# A nanobody against a nitrogenase-associated protein

The starting design is a 123-residue nanobody that sits on a nitrogenase-associated protein from Pseudomonadota, mainly through CDR3, with CDR2 alongside. The structures and outcomes described here are all computed predictions, unverified by experiment.

Target: MSSVIFYEKPGCTGNARQKALLREAGHEVEARNLLVHPWTAGALRSFFGGRPVAEWFNTSAPRIKSGEVSPQTLDEAAALALMLAEPLLIRRPLIECDGRRECGFDAAIERWLAVAQPAGDREGCPRNGAHAAHEPHACPSPASPAAGAA

Starting binder: EVQLVESGGGLVQPGGSLRLSCAASGFTSRLRVMGWFRQAPGQEREFVALIRRSDGITDYSDSARGRFTISRDNAKNTVYLQMNSLKPEDTGVYFCAADDGEADTDDVFYLYWGQGTQVTVSS

Backbone model:
């Protein structure tokens, strides 16, 4: 049994597809609303690992797109304080499974959770890899996830 | 530098149909999502439908699902909302919205908005 805690924004089409992919791979997904979760700085920090601070942010957030918030100028403490005050700034999803915590939904997370990517997931993913501009939206075979990596 | 113009609103009887259009102009190549929101007098603006440019994936509010269909004509930079089985509670101003980010049902994610088109469902 693999139980995945998935911190999402309700209404985000990308998060909805990611949950569906996790369930198709055989995971039991417990969705939590990232925006209202009672984060502490330490708990939130634990999802970002060794990533640079700028990579902790949802680049689609209105205040980042407008330039009002500039992730590249923030140190760790300032970034976490902003995210606690405005959780919409947090890169999504945040995922916990088997004691491991990660942010985003990239190829490394797909391998970790044995997930096949559907067509189109790269199109809206500045947070997932920065260059959805070229590739065809190929879906990995779903048969591989059923081999029990999840 | 993106402009959105809605059309197709009007008065219709309950059970009737309308087709709304939203034509986008300007730097439309950056747009990744387009959608429809509506607002009745005295109420908050609410999500109706969205369509993602790259793969045509759609989402609908619970009240629209099964009755409304959003579609896109890439050649015309136009999205449509086919509204069937209309009810008095569908009455309101319908706004086209667009953005260059991820598709979301929350209106804070949309940079570009049309002026709105009135839909009235009345016997």
């Amino acid at each position: 049994m693999s139980s995945v805690i998935f911190y999402e924004k309700p209404g985000c089409t990308g998060n909805a597809r990611q949950k569906a992919l996790l369930r198709e791979a055989g995971h039991e997904v417990e969705a939590r609303n990232l925006l209202v979760h009672p984060w502490t700085a330490g708990a939130l920090r634990s999802f970002f690992g060794g990533r640079p601070v700028a990579e902790w942010f949802n680049t689609s957030a209105p205040r980042i797109k407008s330039g009002e918030v500039s992730p590249q100028t923030l140190d760790e403490a300032a970034a976490l304080a902003l995210m606690l005050a405005e959780p919409l700034l947090i890169r999504r999803p945040l995922i916990e499974c088997d004691g491991r915590r990660e942010c985003g939904f990239d190829a490394a997370i797909e391998r970790w959770l044995a997930v096949a990517q559907p067509a189109g997931d790269r199109e809206g993913c500045p947070r997932n890899g920065a260059h959805a501009a070229h590739e065809p939206h190929a879906c990995p075979s779903p048969a591989s996830p059923a081999a029990g990596a999840a | 530098e993106v402009q959105l113009v809605e059309s197709g609103g009007g008065l219709v009887q309950p059970g009737g149909s309308l087709r709304l259009s939203c034509a986008a102009s300007g730097f439309t190549s950056r747009l990744r999502v387009m959608g429809w929101f509506r607002q009745a007098p005295g109420q908050e603006r609410e999500f109706v439908a969205l369509i993602r440019r790259s793969d045509g994936i759609t989402d609908y509010s619970d009240s629209a699902r099964g009755r409304f269909t959003i579609s896109r004509d890439n050649a015309k930079n136009t999205v449509y909302l086919q509204m069937n089985s209309l009810k008095p509670e569908d009455t309101g101003v319908y706004f086209c919205a667009a953005d260059d980010g991820e598709a979301d049902t929350d209106d804070v994610f949309y940079l570009y908005w049309g002026q709105g088109t009135q839909v009235t469902v009345s016997s």

Numbering is sequential along each chain and follows no antibody scheme. In the binder's CDR3, Asp99 and Asp100 form salt bridges with target Lys65, Glu102 with target Arg127, and Asp104 with target Lys9. Binder Ala103 and Thr105 make main-chain hydrogen bonds to target Thr13 and Gly11 respectively, and binder Phe109 rests against target Lys9 and Leu88. In CDR2, Ser54 meets target Glu123, while Arg52, Asp55 and Ile57 gather around target Arg17. Each variant is compared with the reference, meaning the best design so far.

1. For p.Leu111Thr, the predicted result is a gain in binding over the reference. This CDR3 position only grazes target Lys65, with either leucine or the smaller, polar threonine. The pose shifts, but the local contacts do not explain the gain. The mutation is carried forward.

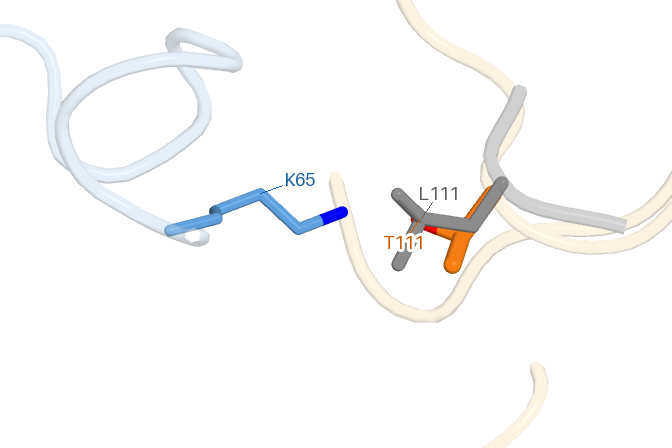
Binder p.Leu111Thr beside target Lys65, with the old side chain gray, the new one orange and the target residue blue. Each close-up shows one of several predicted models, with close polar atoms joined by dashes; the text counts only contacts that most of the models share.

2. With p.Gly101Ser, modelled binding is probably looser than in the reference. Serine, like glycine, only brushes target Ser60 and Lys65. Glycine allows backbone conformations that other residues find costly, and CDR3 may need that freedom here. The reference keeps Gly101.

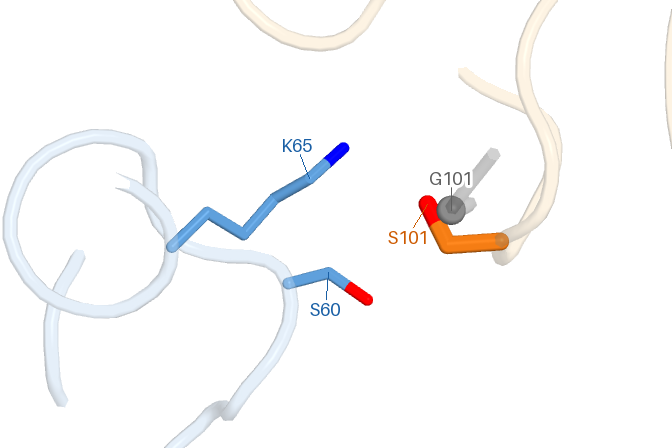
Binder p.Gly101Ser with target Ser60 and Lys65.

3. Introducing p.Arg30Ser leaves predicted affinity about the same. Neither residue makes a lasting contact with the target from this CDR1 position, which probably explains why removing a long, charged side chain matters so little. The mutation is not kept.

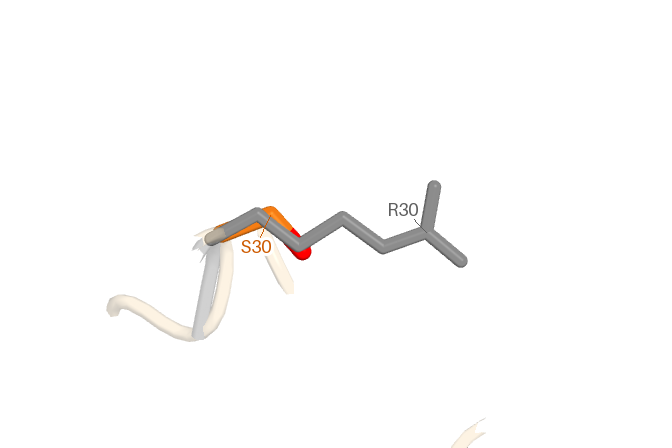
Binder p.Arg30Ser, with the old binder superposed on the new pose and no target residue near enough to draw.

4. The p.Phe109Gln variant is predicted to bind far worse. In the reference, this CDR3 ring lies against target Lys9, Pro62 and Leu88, which all offer hydrocarbon surface. Polar glutamine is presumably a poor substitute, although the variant cannot be placed reliably enough to read its contacts. Phe109 stays.

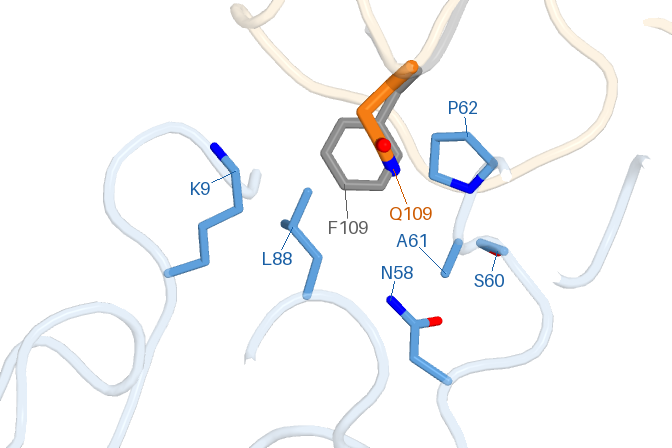
Binder p.Phe109Gln laid onto the earlier pose, among target residues including Lys9, Pro62 and Leu88.

5. For p.Asp107Glu, computed binding shows a gain over the reference. The CDR3 side chain keeps its charge and grows by a methylene, and neither version holds a contact with the target. Elsewhere, binder Glu102 gains a hydrogen bond to target Asn58, while binder Asp106 loses its packing against target Lys9. The benefit may therefore be indirect, through how the loop settles. This variant becomes the reference.

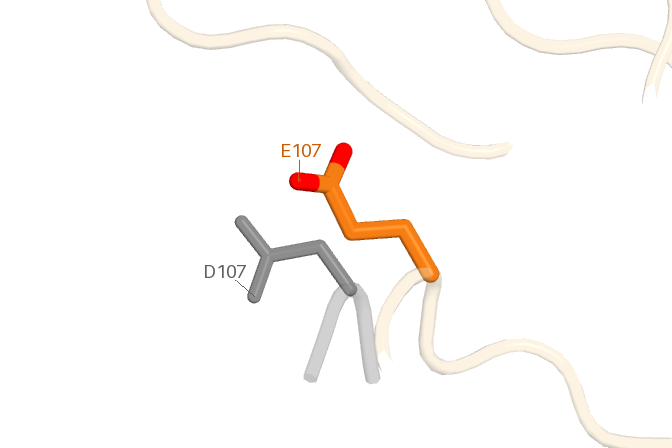
Binder p.Asp107Glu, with no target residue close enough to show.

6. With p.Thr111Ser, predicted binding is probably indistinguishable from the reference. Serine skims target Lys65 just as threonine does, so the methyl group seems dispensable. Binder Arg52 is no longer close to the similarly charged target Arg17, but no net benefit appears. Thr111 is retained.

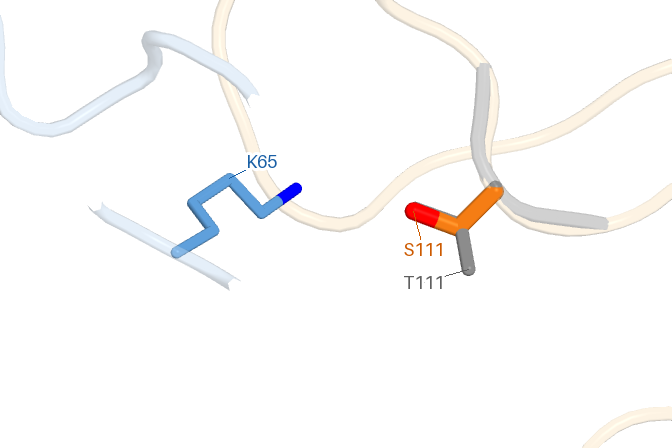
Binder p.Thr111Ser near target Lys65, with the old binder superposed on the new pose.

7. Introducing p.Val108Ala sharply lowers predicted affinity. Valine in CDR3 leans on target Pro62, in a helix, whereas alanine hardly reaches it. The hydrogen bond from binder Glu102 to target Asn58 also disappears. Lost nonpolar packing is a plausible cause, and Val108 stays.

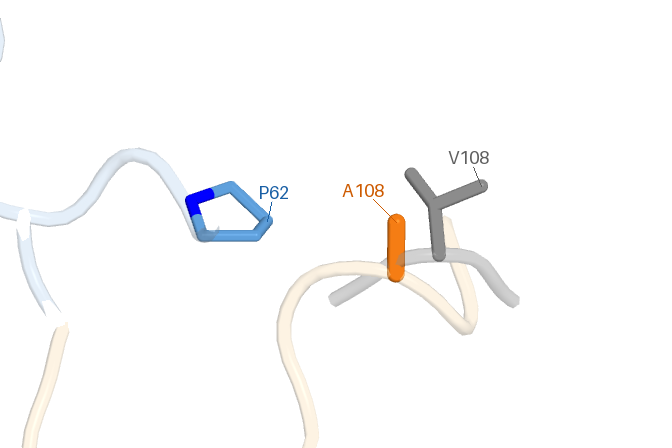
Binder p.Val108Ala beside target Pro62.

8. The p.Val108Met variant is expected to bind far worse. Methionine keeps the contact with target Pro62 and extends to target Leu88, but the pose shifts. Reaching more of the target need not mean a better fit, and this site seems to prefer valine's compact, branched shape. The reference is unchanged.

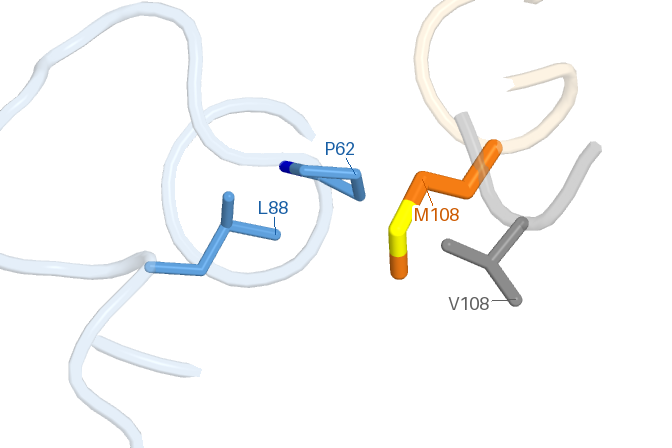
Binder p.Val108Met with target Pro62 and Leu88.

9. For p.Thr105Arg, predicted binding is on a par with the reference. The pose shifts, yet arginine lies against target Gly11 and keeps the main-chain hydrogen bond that threonine makes to it. That bond needs no particular side chain, which may explain the tolerance at this CDR3 position. The mutation is not carried forward.

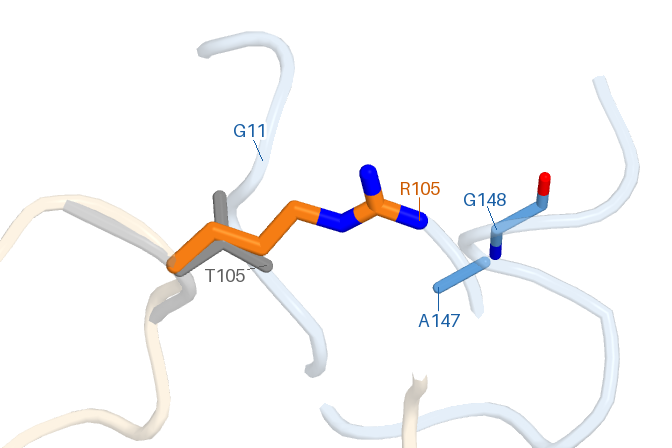
Binder p.Thr105Arg with target Gly11, Ala147 and Gly148, the old binder overlaid on the new pose.

10. With p.Asp106Tyr, modelled binding is probably far looser than in the reference. This CDR3 aspartate has only a glancing contact with target Lys9, and the tyrosine variant finds no dependable pose. The contacts do not account for so large a loss, though removing a charge near the lysine or crowding the loop could contribute. Asp106 stays.

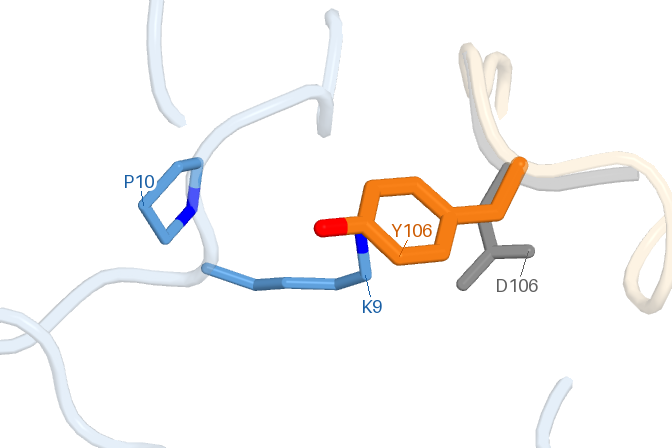
Binder p.Asp106Tyr laid onto the earlier pose, beside target Lys9 and Pro10.

11. Introducing p.Phe109Ser greatly reduces predicted affinity. In the current reference the ring spans target Lys9, Ser60, Pro62 and Leu88; with serine, the binder's placement is uncertain. Short and longer polar replacements thus fare alike, suggesting that the broad hydrophobic face is what matters. Phe109 is retained.

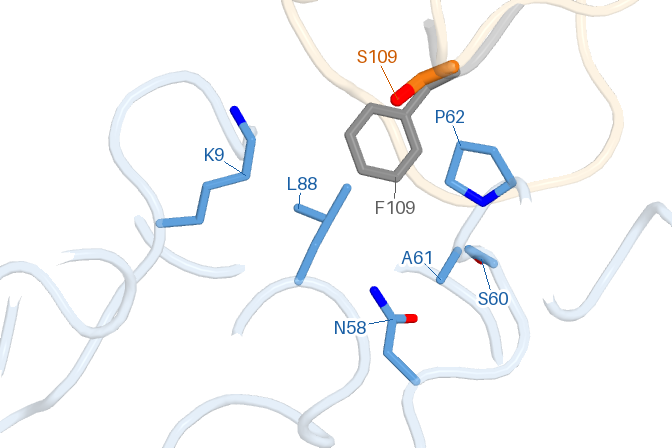
Binder p.Phe109Ser overlaid on the earlier pose, among target residues including Lys9, Ser60, Pro62 and Leu88.

12. The p.Gly101His variant is predicted to bind far worse. Histidine presses against target Ser60 and Lys65, which glycine scarcely meets, and binder Phe109 gains a backbone hydrogen bond to that lysine. However, binder Asp100 loses its salt bridge to target Lys65, and binder Glu102 its backbone hydrogen bond to target Ser60. The added bulk appears to displace better interactions than it supplies, and Gly101 stays.

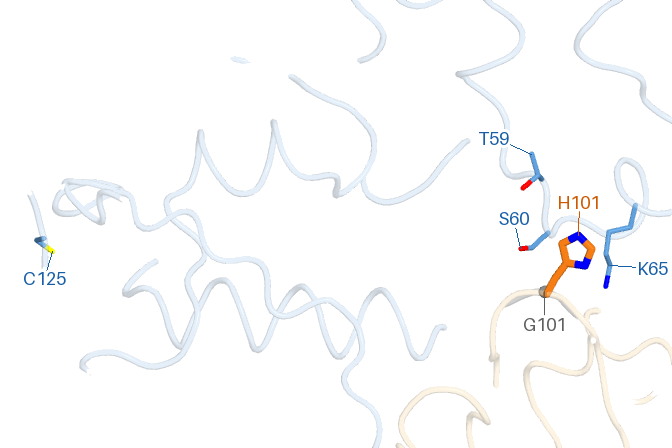
Binder p.Gly101His with target Thr59, Ser60, Lys65 and Cys125.

13. For p.Val108Ser, the computed result is a large loss of binding relative to the reference. Small, polar serine gives up most of valine's contact with target Pro62. Taken with alanine and methionine, this suggests a need for a nonpolar side chain of closely matched size. Val108 remains.

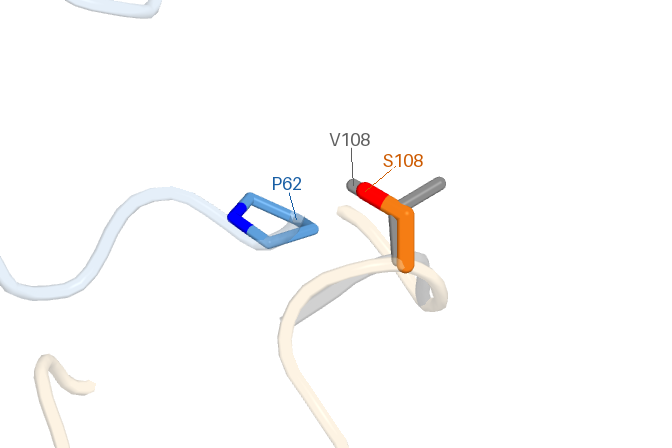
Binder p.Val108Ser near target Pro62, with the old binder superposed on the new pose.

14. With p.Gly101Ser, now on a reference carrying Glu107, predicted binding is again probably looser. This time serine turns glycine's marginal contact with target Lys65 into a hydrogen bond. Binder Glu102 gains contact with target Cys12, and binder Asp106 a salt bridge to target Lys9, but Glu102 loses its backbone hydrogen bond to target Ser60. The earlier serine variant fares worse without that loss, so a conformational preference for glycine better fits all the results here. The reference stands.

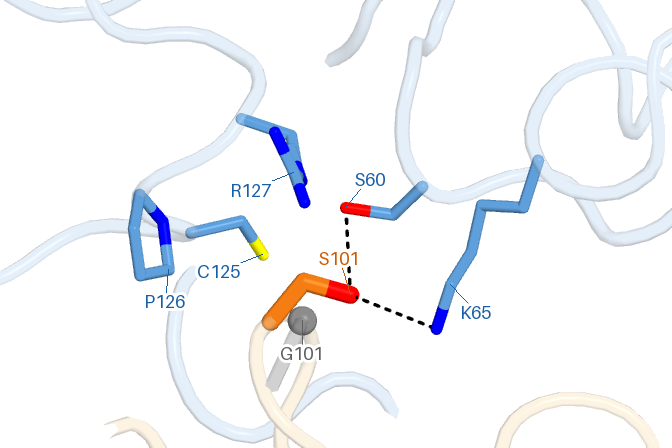
Binder p.Gly101Ser with target Ser60, Lys65, Cys125, Pro126 and Arg127.

15. Introducing p.Arg52Ile raises predicted affinity. The CDR2 arginine rests on target Thr13 but brings its positive charge close to target Arg17. Isoleucine keeps the threonine contact without the charge, and binder Glu102 trades packing against target Ser60 for packing against target Cys12. Relief of repulsion is a reasonable inference, though perhaps incomplete, since the charges also separate in p.Thr111Ser without a gain. This variant becomes the reference.

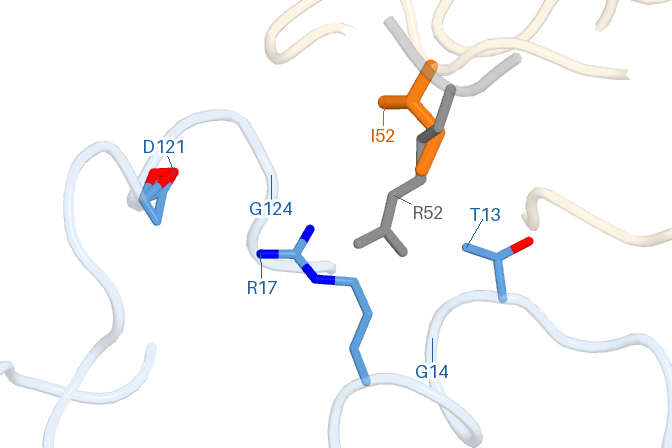
Binder p.Arg52Ile among target residues including Thr13, Gly14 and Arg17.

16. The p.Asp104Leu variant is expected to bind far worse. This CDR3 aspartate lies against target Lys9 and forms a salt bridge with it. Leucine has a broadly similar shape but no charge, and the variant has no trustworthy pose. The missing charge pair is the likely cause, and Asp104 stays.

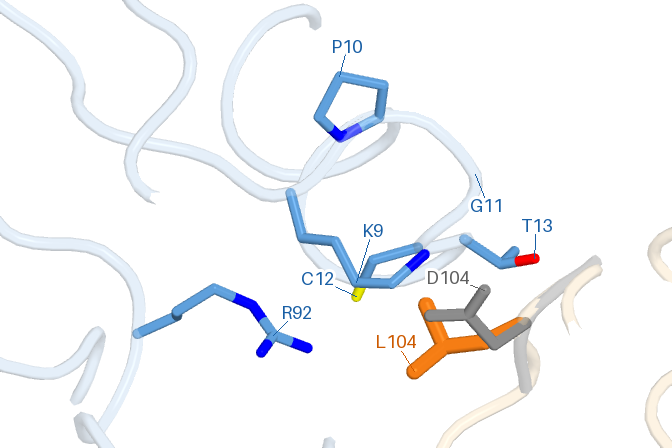
Binder p.Asp104Leu laid onto the earlier pose, with target Lys9 through Thr13 and Arg92.

The best design of the series combines p.Arg52Ile, p.Asp107Glu and p.Leu111Thr. It is predicted to bind far better than the starting design, and its interface is modelled with confidence.

Final binder: EVQLVESGGGLVQPGGSLRLSCAASGFTSRLRVMGWFRQAPGQEREFVALIIRSDGITDYSDSARGRFTISRDNAKNTVYLQMNSLKPEDTGVYFCAADDGEADTDEVFYTYWGQGTQVTVSS

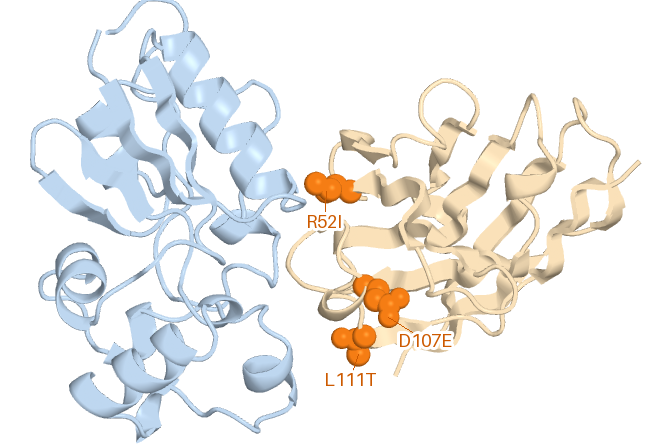
The whole final complex, with the target pale blue, the binder pale orange and side chains that differ from the start shown as orange spheres.

Against this target, the predictions favor an acidic CDR3 with a closely fitted hydrophobic patch. Binder Phe109 covers target Lys9, Ser60, Pro62 and Leu88, with binder Val108 beside it on the proline. Binder Asp104 pairs with target Lys9. In the final model, binder Asp99 and Asp100 also pair with target Lys65, Glu102 with target Arg92, and Asp55 in CDR2 with target Arg17, although no variant mutates these acids. Main-chain hydrogen bonds from binder Ala103 and Thr105 tie the loop to target Thr13 and Gly11.

Around that core, the predictions favor a binder with glycine at 101, aspartate at 106 and uncharged isoleucine at 52. They also prefer Glu107 and a small polar residue at 111, despite little or no direct contact, while positions 30 and 105 tolerate the replacements tried. They argue against polar replacements for binder Phe109, shrinking or lengthening Val108, adding a side chain at 101, exchanging Asp104 or Asp106 for a hydrophobic or aromatic residue, and placing positive charge beside target Arg17.